Mutating a nanobody against small nuclear ribonucleoprotein E

Our target is a probable small nuclear ribonucleoprotein E from Bilateria.

The target sequence: MSTRKLNKVMVQPVNLIFRYLQNRTRVQIWLYEDVTHRLEGYIIGFDEFMNVVFDEAEEVNMKTKGRNKIGRILLKGDNITLIHAAQQEA

The starting nanobody, numbered sequentially rather than by an antibody scheme: QVQLQESGGGSVQAGGSLTLSCAASGYTSKINVMGWFRQAPGKENEGVAAISVRRGITTYADSVKGRFTISRDNAKDTVYLRMNSLKPEDTAIYYCASQIIDYETLEVTFYWGQGTQVTVSS

Folding the sequences together gives this model.
Amino acid sequence: MSTRKLNKVMVQPVNLIFRYLQNRTRVQIWLYEDVTHRLEGYIIGFDEFMNVVFDEAEEVNMKTKGRNKIGRILLKGDNITLIHAAQQEA
Amino acid sequence: QVQLQESGGGSVQAGGSLTLSCAASGYTSKINVMGWFRQAPGKENEGVAAISVRRGITTYADSVKGRFTISRDNAKDTVYLRMNSLKPEDTAIYYCASQIIDYETLEVTFYWGQGTQVTVSS
């Protein structure tokens, strides 16, 4: 069994958000209390509470796959379950 | 409305160390994140490190993790980048940046310094 000493530097969601902002990656966000919809868009800013300013945002209905354009919003960090790059053609 | 002034750049041999500093002035009470970017000749601008102002949460590019440390003196609105174990590929102009979010309009503004040259010779 290998032992690892955890680095005290925080490499948590802030690191992912910073990378996505820097690379202008379109991302999909899973919402904490709404499993029927996800958001897609671009992160253009964030703060220390993991709130993000989300631009060109679309709400995606996961059952119908319908999309509603919602523009620029502030997404509260406590509503975010997961962030990942939006699916791309390989 | 925000001015950033970098200092501490220079020339050093591989394996050496430098510490950059960035002093913010002007309308600094609304800055929520400060960080460092770099641009090497012929390459695109690359994020190096960032720190959140109030909570001190740090993040690093993979290429500098374990070698560079970002820190902030809250009392002076100054951010530091301590660079250890420098390599020739760290040669670049290093830019300080700060972020302000207007929560009423959701406008996000980045302010940039003029840059400071770091040169690492083999």

All structures and binding effects here are model predictions, and experiments might show something different.

We begin with three nanobody mutations, V33->I in CDR1, I57->H in CDR2 and I101->W in CDR3. In the parent, our best design so far, V33 rests on target F46, I101 on target F46 and V53, and I57 grazes target M10, V14 and E48. Against the parent, this candidate is predicted to lose on affinity. All three new residues make contact, with W101 spreading to target D47, N51 and L74. But the pose shifts, and nanobody N32 loses its hydrogen bond to the target F46 backbone. The added bulk may be pushing the nanobody out of place.

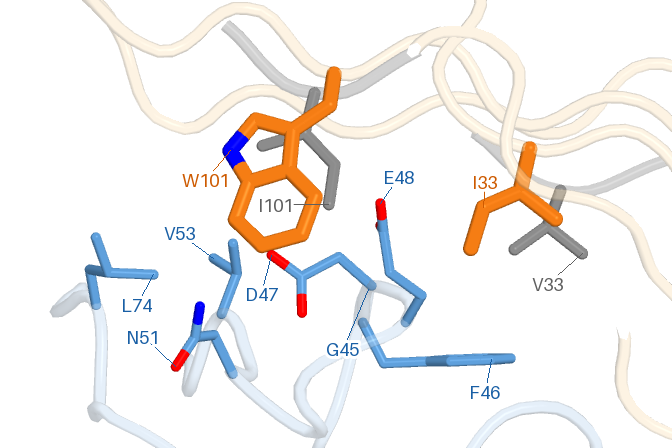
I101->W and V33->I near target F46, D47 and V53, with old side chains gray, new ones orange and target residues blue. These views use one predicted model apiece and draw its polar contacts as dashes; the description keeps to bonds found in a majority of the models.

Next come R55->K and T59->I in CDR2, with Y103->M in CDR3. R55 lies against target E48 and F49 and hydrogen bonds to the E48 backbone. T59 bonds to target N15 and touches F18, while Y103 bonds to target D47 and leans on L74. The modelled complex holds together less tightly than the parent's. I59 adds contact with target V14, but all three hydrogen bonds disappear and M103 hardly reaches L74. Those losses plausibly outweigh the new packing, though we can't apportion them.

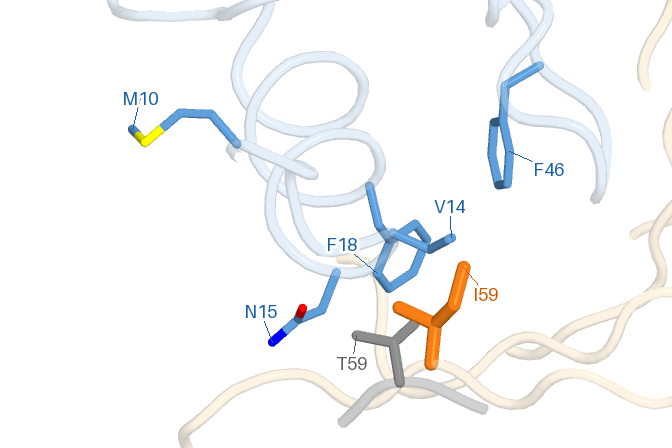
T59->I beside target V14, N15 and F18.

Now we try V33->L, I101->T and V108->I. The first two positions share target F46, and V108, in CDR3, sits against target strand residues I44, G45 and V53. The calculation suggests far poorer binding. No reliable pose emerges, so we have no new contacts to inspect. Disturbing three hydrophobic contacts together may simply be too much.

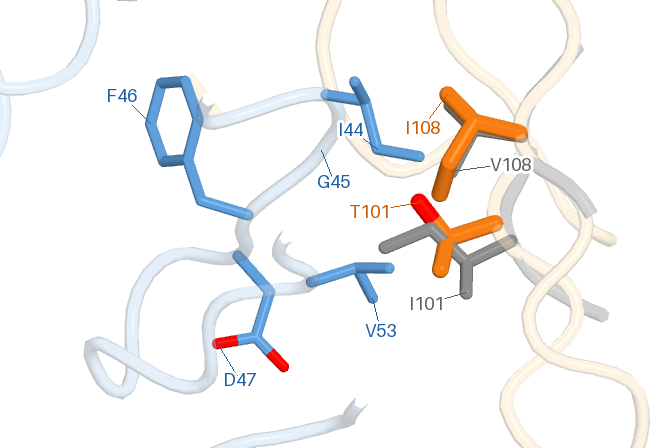
V108->I and I101->T with target I44, G45, F46 and V53.

The following candidate combines T59->Y, I101->Q and L106->E. T59 meets the target's helix at N15 and F18, and I101 covers target F46 and V53. L106, in CDR3, nestles against target R72, I73 and L74, with a backbone hydrogen bond to R72. Predicted binding resembles the parent's, but the pose is different. Y59 now lies among target W30, L31, V35 and T81, while Q101 and E106 contribute almost no contact. So the tie doesn't show that the original site tolerates these mutations, and we keep the parent.

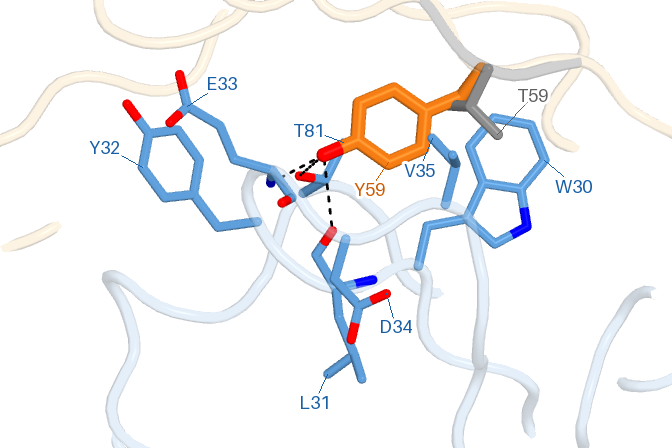
T59->Y near target W30, L31, V35 and T81, with the old binder laid onto the new pose.

Consider S52->T and R55->G in CDR2, together with F110->W in CDR3. S52 and R55 both contact target E48, and F110 touches L21 on the target's helix. Against the parent, this candidate is predicted to win on affinity. T52 stays against E48, and G55 gives up the arginine's contacts. W110 keeps L21 and adds a hydrogen bond to the target I44 backbone, and nanobody Q99 gains contact with target G45. Tryptophan's larger ring and its NH donor could explain the gain, but so might a more flexible CDR2. We carry all three forward as the new parent.

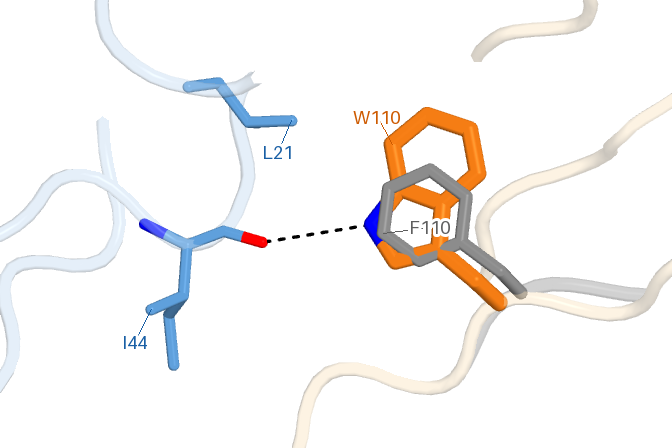
F110->W beside target L21 and I44.

We turn to A50->E, a single mutation in CDR2, where the alanine faces target F18. The complex is expected to be less tight than the parent's. E50 reaches both F18 and F46 of the target. That probably buries a negative charge between aromatic rings, at a cost the extra contact can't repay.

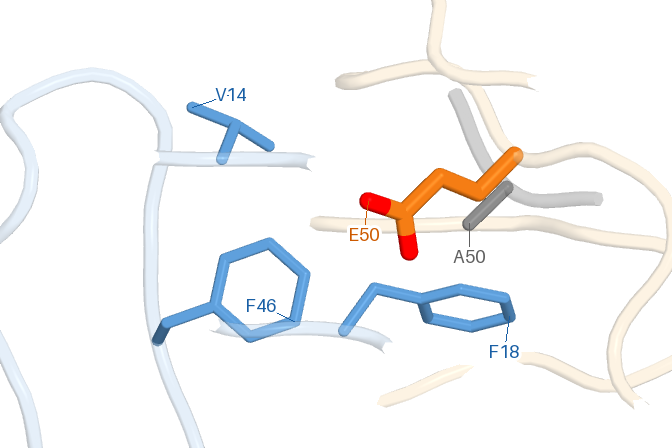
A50->E near target V14, F18 and F46.

What about I57->T? The isoleucine only brushes target V14 and E48. The model suggests essentially unchanged binding. T57 still grazes V14, and with so little contact at stake there is presumably little to gain or lose. The parent keeps its isoleucine.

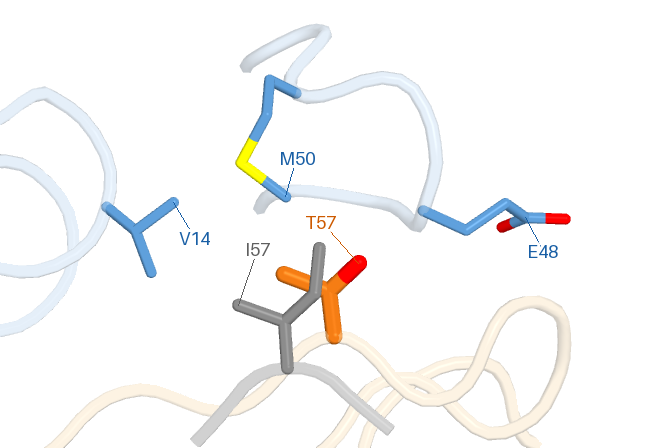
I57->T near target V14, E48 and M50.

Then we have V108->L alone, at the valine lying against target I44, G45 and V53. Predicted binding trails the parent's by a wide margin, and the model cannot place the nanobody with confidence. One extra carbon and a different branch point are enough. I infer a snug fit against the target's strands, which could also explain the earlier candidate containing V108->I.

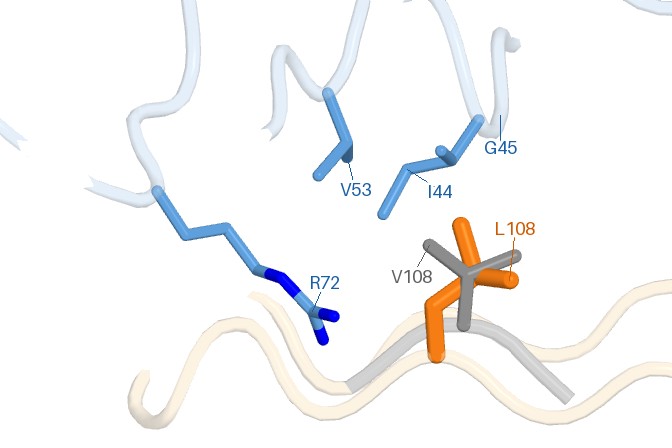
V108->L with target I44, G45, V53 and R72.

Y103->L replaces the tyrosine that bonds to target D47 and rests on L74. Against the parent, this candidate loses on computed affinity. L103 has no hydroxyl for D47 and only skims L74, much as methionine did. Hydrophobic character alone seems insufficient: tyrosine offers both reach and a polar tip.

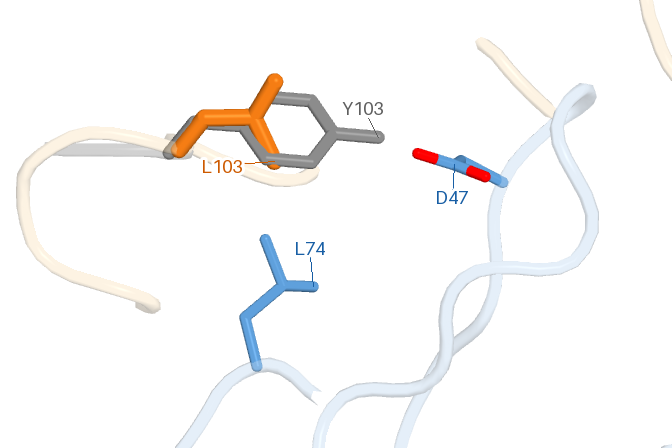
Y103->L beside target D47 and L74.

Our next candidate carries T58->W, Q99->I and I101->L. T58, in CDR2, has no lasting contact with the target. Q99, in CDR3, touches target G45 and bonds to the F46 backbone, and I101 covers F46 and V53. The predicted complex is far less tight than the parent's. With no trustworthy pose, contacts can't tell us which mutation is responsible.

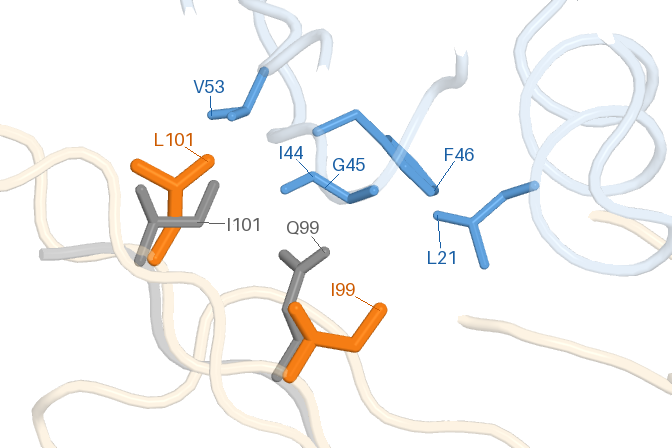
I101->L and Q99->I near target G45, F46 and V53.

Take N32->R in CDR1, R54->Y in CDR2 and V108->A. In this parent N32 only skirts target F46, D47 and E48. R54 lies against target E48, and V108 against I44, G45 and V53. The calculation suggests much poorer binding. R32 forms a salt bridge with E48 and Y54 keeps contact there, but A108 retains only I44. Alanine may leave a hollow that an exposed salt bridge can't offset, although this candidate doesn't isolate it.

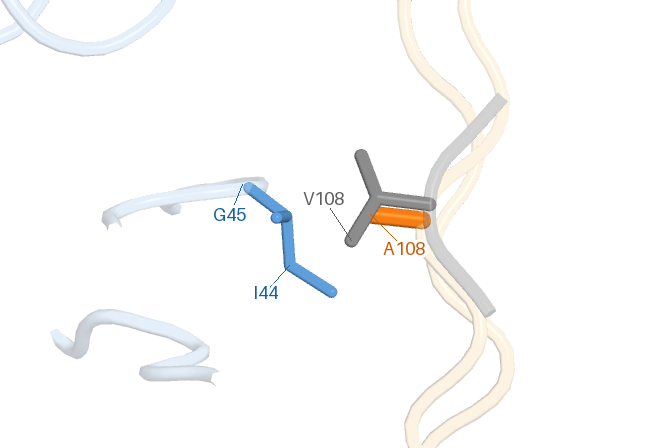
V108->A beside target I44 and G45, with the old binder laid onto the new pose.

Now for T58->I, I101->L and Y103->Q. T58 makes no regular contact, I101 rests on target F46 and V53, and Y103 spans target D47 and L74. Expected binding falls behind the parent's. I58 remains out of contact, L101 trades F46 for D47, and Q103 loses both the hydrogen bond and L74. Either of those CDR3 changes could be costly, and glutamine's polarity apparently can't stand in for the tyrosine.

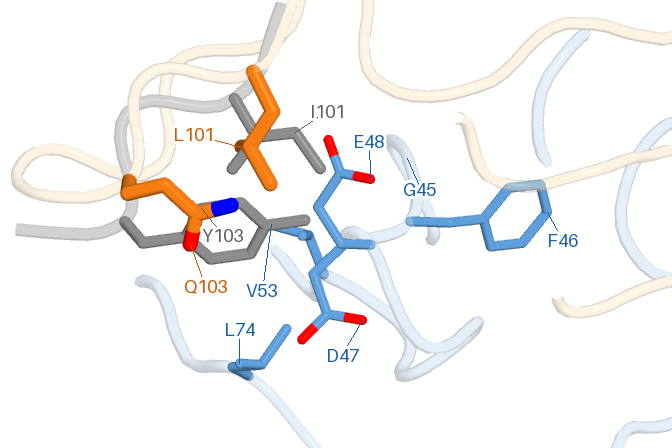
I101->L and Y103->Q with target F46, D47, V53 and L74.

Another combination is T59->Q, I101->V and V108->M. Here T59 touches target V14, N15 and F18 and bonds to N15, while I101 and V108 flank target V53. Against the parent, the candidate is predicted to lose heavily on affinity. It has no dependable pose. Given what leucine did at nanobody position 108, methionine is a reasonable suspect, but the other mutations may contribute.

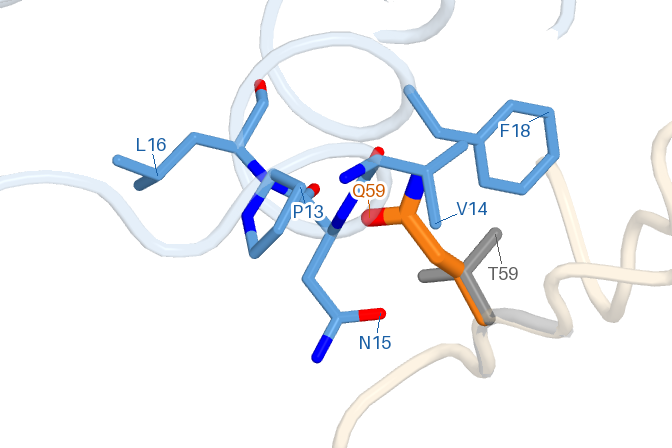
T59->Q near target V14, N15 and F18, with the variant laid onto the earlier design's pose.

V33->S changes just the CDR1 valine that leans on target F46. The modelled complex is less tight than the parent's. S33 makes no sustained contact, so the likely cost is lost nonpolar cover over the aromatic ring. The larger isoleucine and leucine also appeared in losing candidates, though only alongside other mutations.

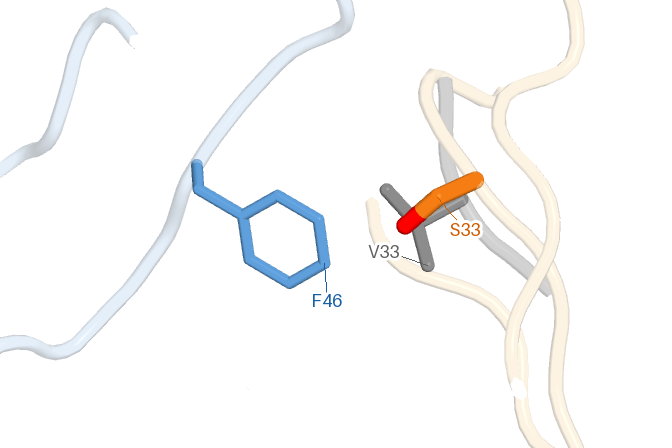
V33->S beside target F46.

We move to R54->K, Y103->S and L106->F. R54 contacts target E48, Y103 holds target D47 and L74, and L106 lies along target R72 to L74. The model suggests far poorer binding and settles on no convincing pose. Serine removes the tyrosine's reach, and phenylalanine may crowd the neighboring strand, but both explanations are conjecture.

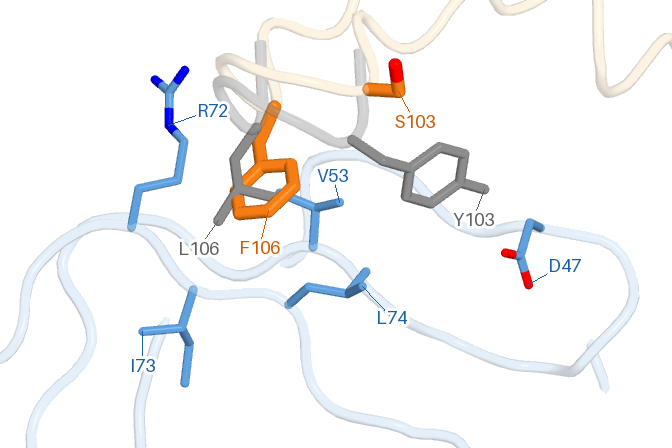
L106->F and Y103->S with target D47, R72, I73 and L74.

Q99->M replaces the glutamine that touches target G45 and bonds to the F46 backbone. Predicted binding surpasses the parent's. M99 keeps G45 and loses the hydrogen bond, so the contacts alone don't explain the gain. Perhaps a flexible nonpolar chain is cheaper to bury here than an amide. Branched isoleucine is nonpolar too, but came with two other mutations and offers no clean comparison. We carry M99 forward in the new parent.

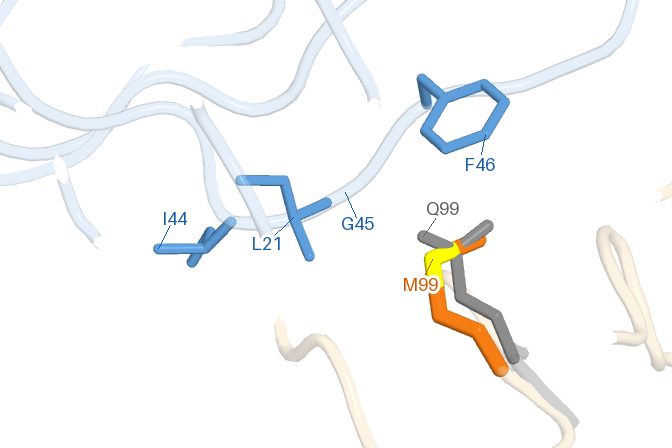
Q99->M near target L21, I44, G45 and F46.

Here is R54->K by itself, at the arginine lying against target E48. Against the parent, the candidate ties on predicted affinity. K54 preserves both the contact and the positive charge. That points toward Y103->S or L106->F as the trouble in the earlier combination. The parent retains R54.

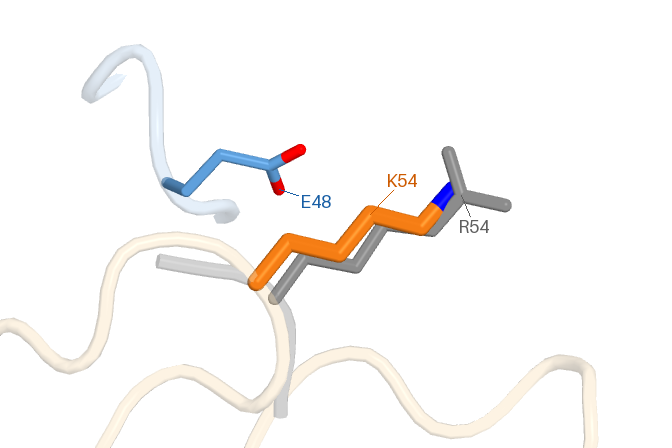
R54->K beside target E48.

We also try R54->E, I57->S and T59->V, all in CDR2. In this parent R54 meets target E48, I57 rests on target V14 and E48, and T59 on V14, N15 and F18. The complex is predicted to be far less tight. V59 keeps the threonine's neighbors, but S57 loses contact, and nanobody framework residue F37 parts from target Q22. E54 remains against E48, placing two negative charges together. Repulsion is a plausible cause, though it isn't tested alone.

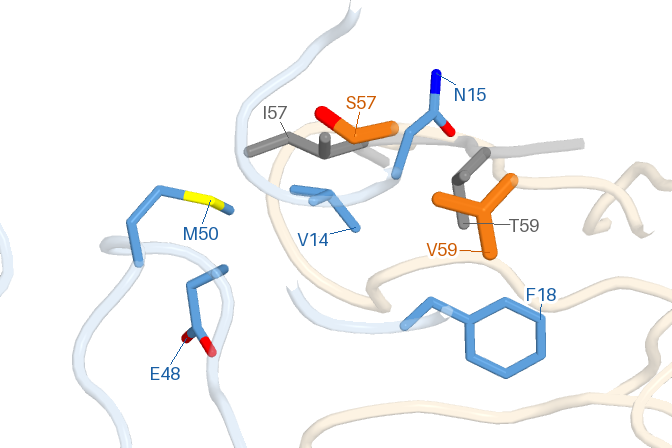
T59->V and I57->S near target V14, N15, F18 and E48.

The best design overall therefore carries S52->T, R55->G, F110->W and Q99->M. Its predicted binding is far better than the starting nanobody's, with moderate confidence in the interface.

Its sequence: QVQLQESGGGSVQAGGSLTLSCAASGYTSKINVMGWFRQAPGKENEGVAAITVRGGITTYADSVKGRFTISRDNAKDTVYLRMNSLKPEDTAIYYCASMIIDYETLEVTWYWGQGTQVTVSS

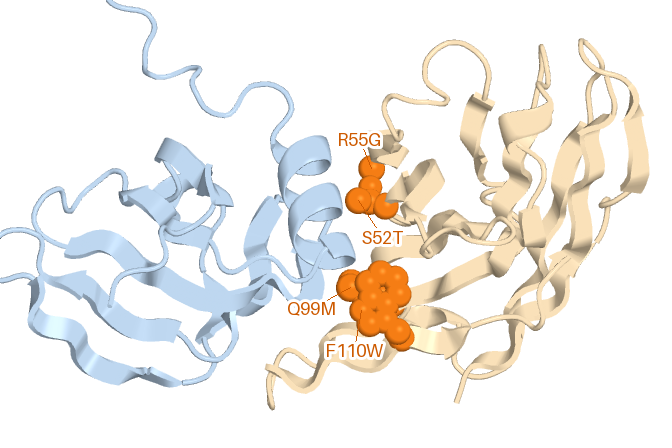
The whole final complex, with the target pale blue, the binder pale orange and side chains that differ from the start as orange spheres.

So what does this target want? The predictions favor closely fitted nonpolar side chains over its strands: nanobody V108 against target I44, G45 and V53, nanobody V33 and I101 on target F46, and nanobody M99 at target G45. Nanobody L106 follows target R72 to L74, and Y103 supplies a ring for target L74 and a hydroxyl for D47.

Along the target's helix, they favor small A50 and T59 near F18, with the nanobody's framework F37 alongside and D62 forming a salt bridge to target R19. Nanobody W110 covers target L21, although its gain is shared with T52 and G55 and its hydrogen bond is absent from the final model. Near target E48, nanobody position 54 accepts arginine or lysine, and position 57 tolerates threonine.

The predictions argue against resizing nanobody V108, replacing Y103, putting serine at 33 or glutamate at 50, and, less certainly, placing an acid opposite target E48. Throughout, they favor a good fit over extra contacts or hydrogen bonds for their own sake.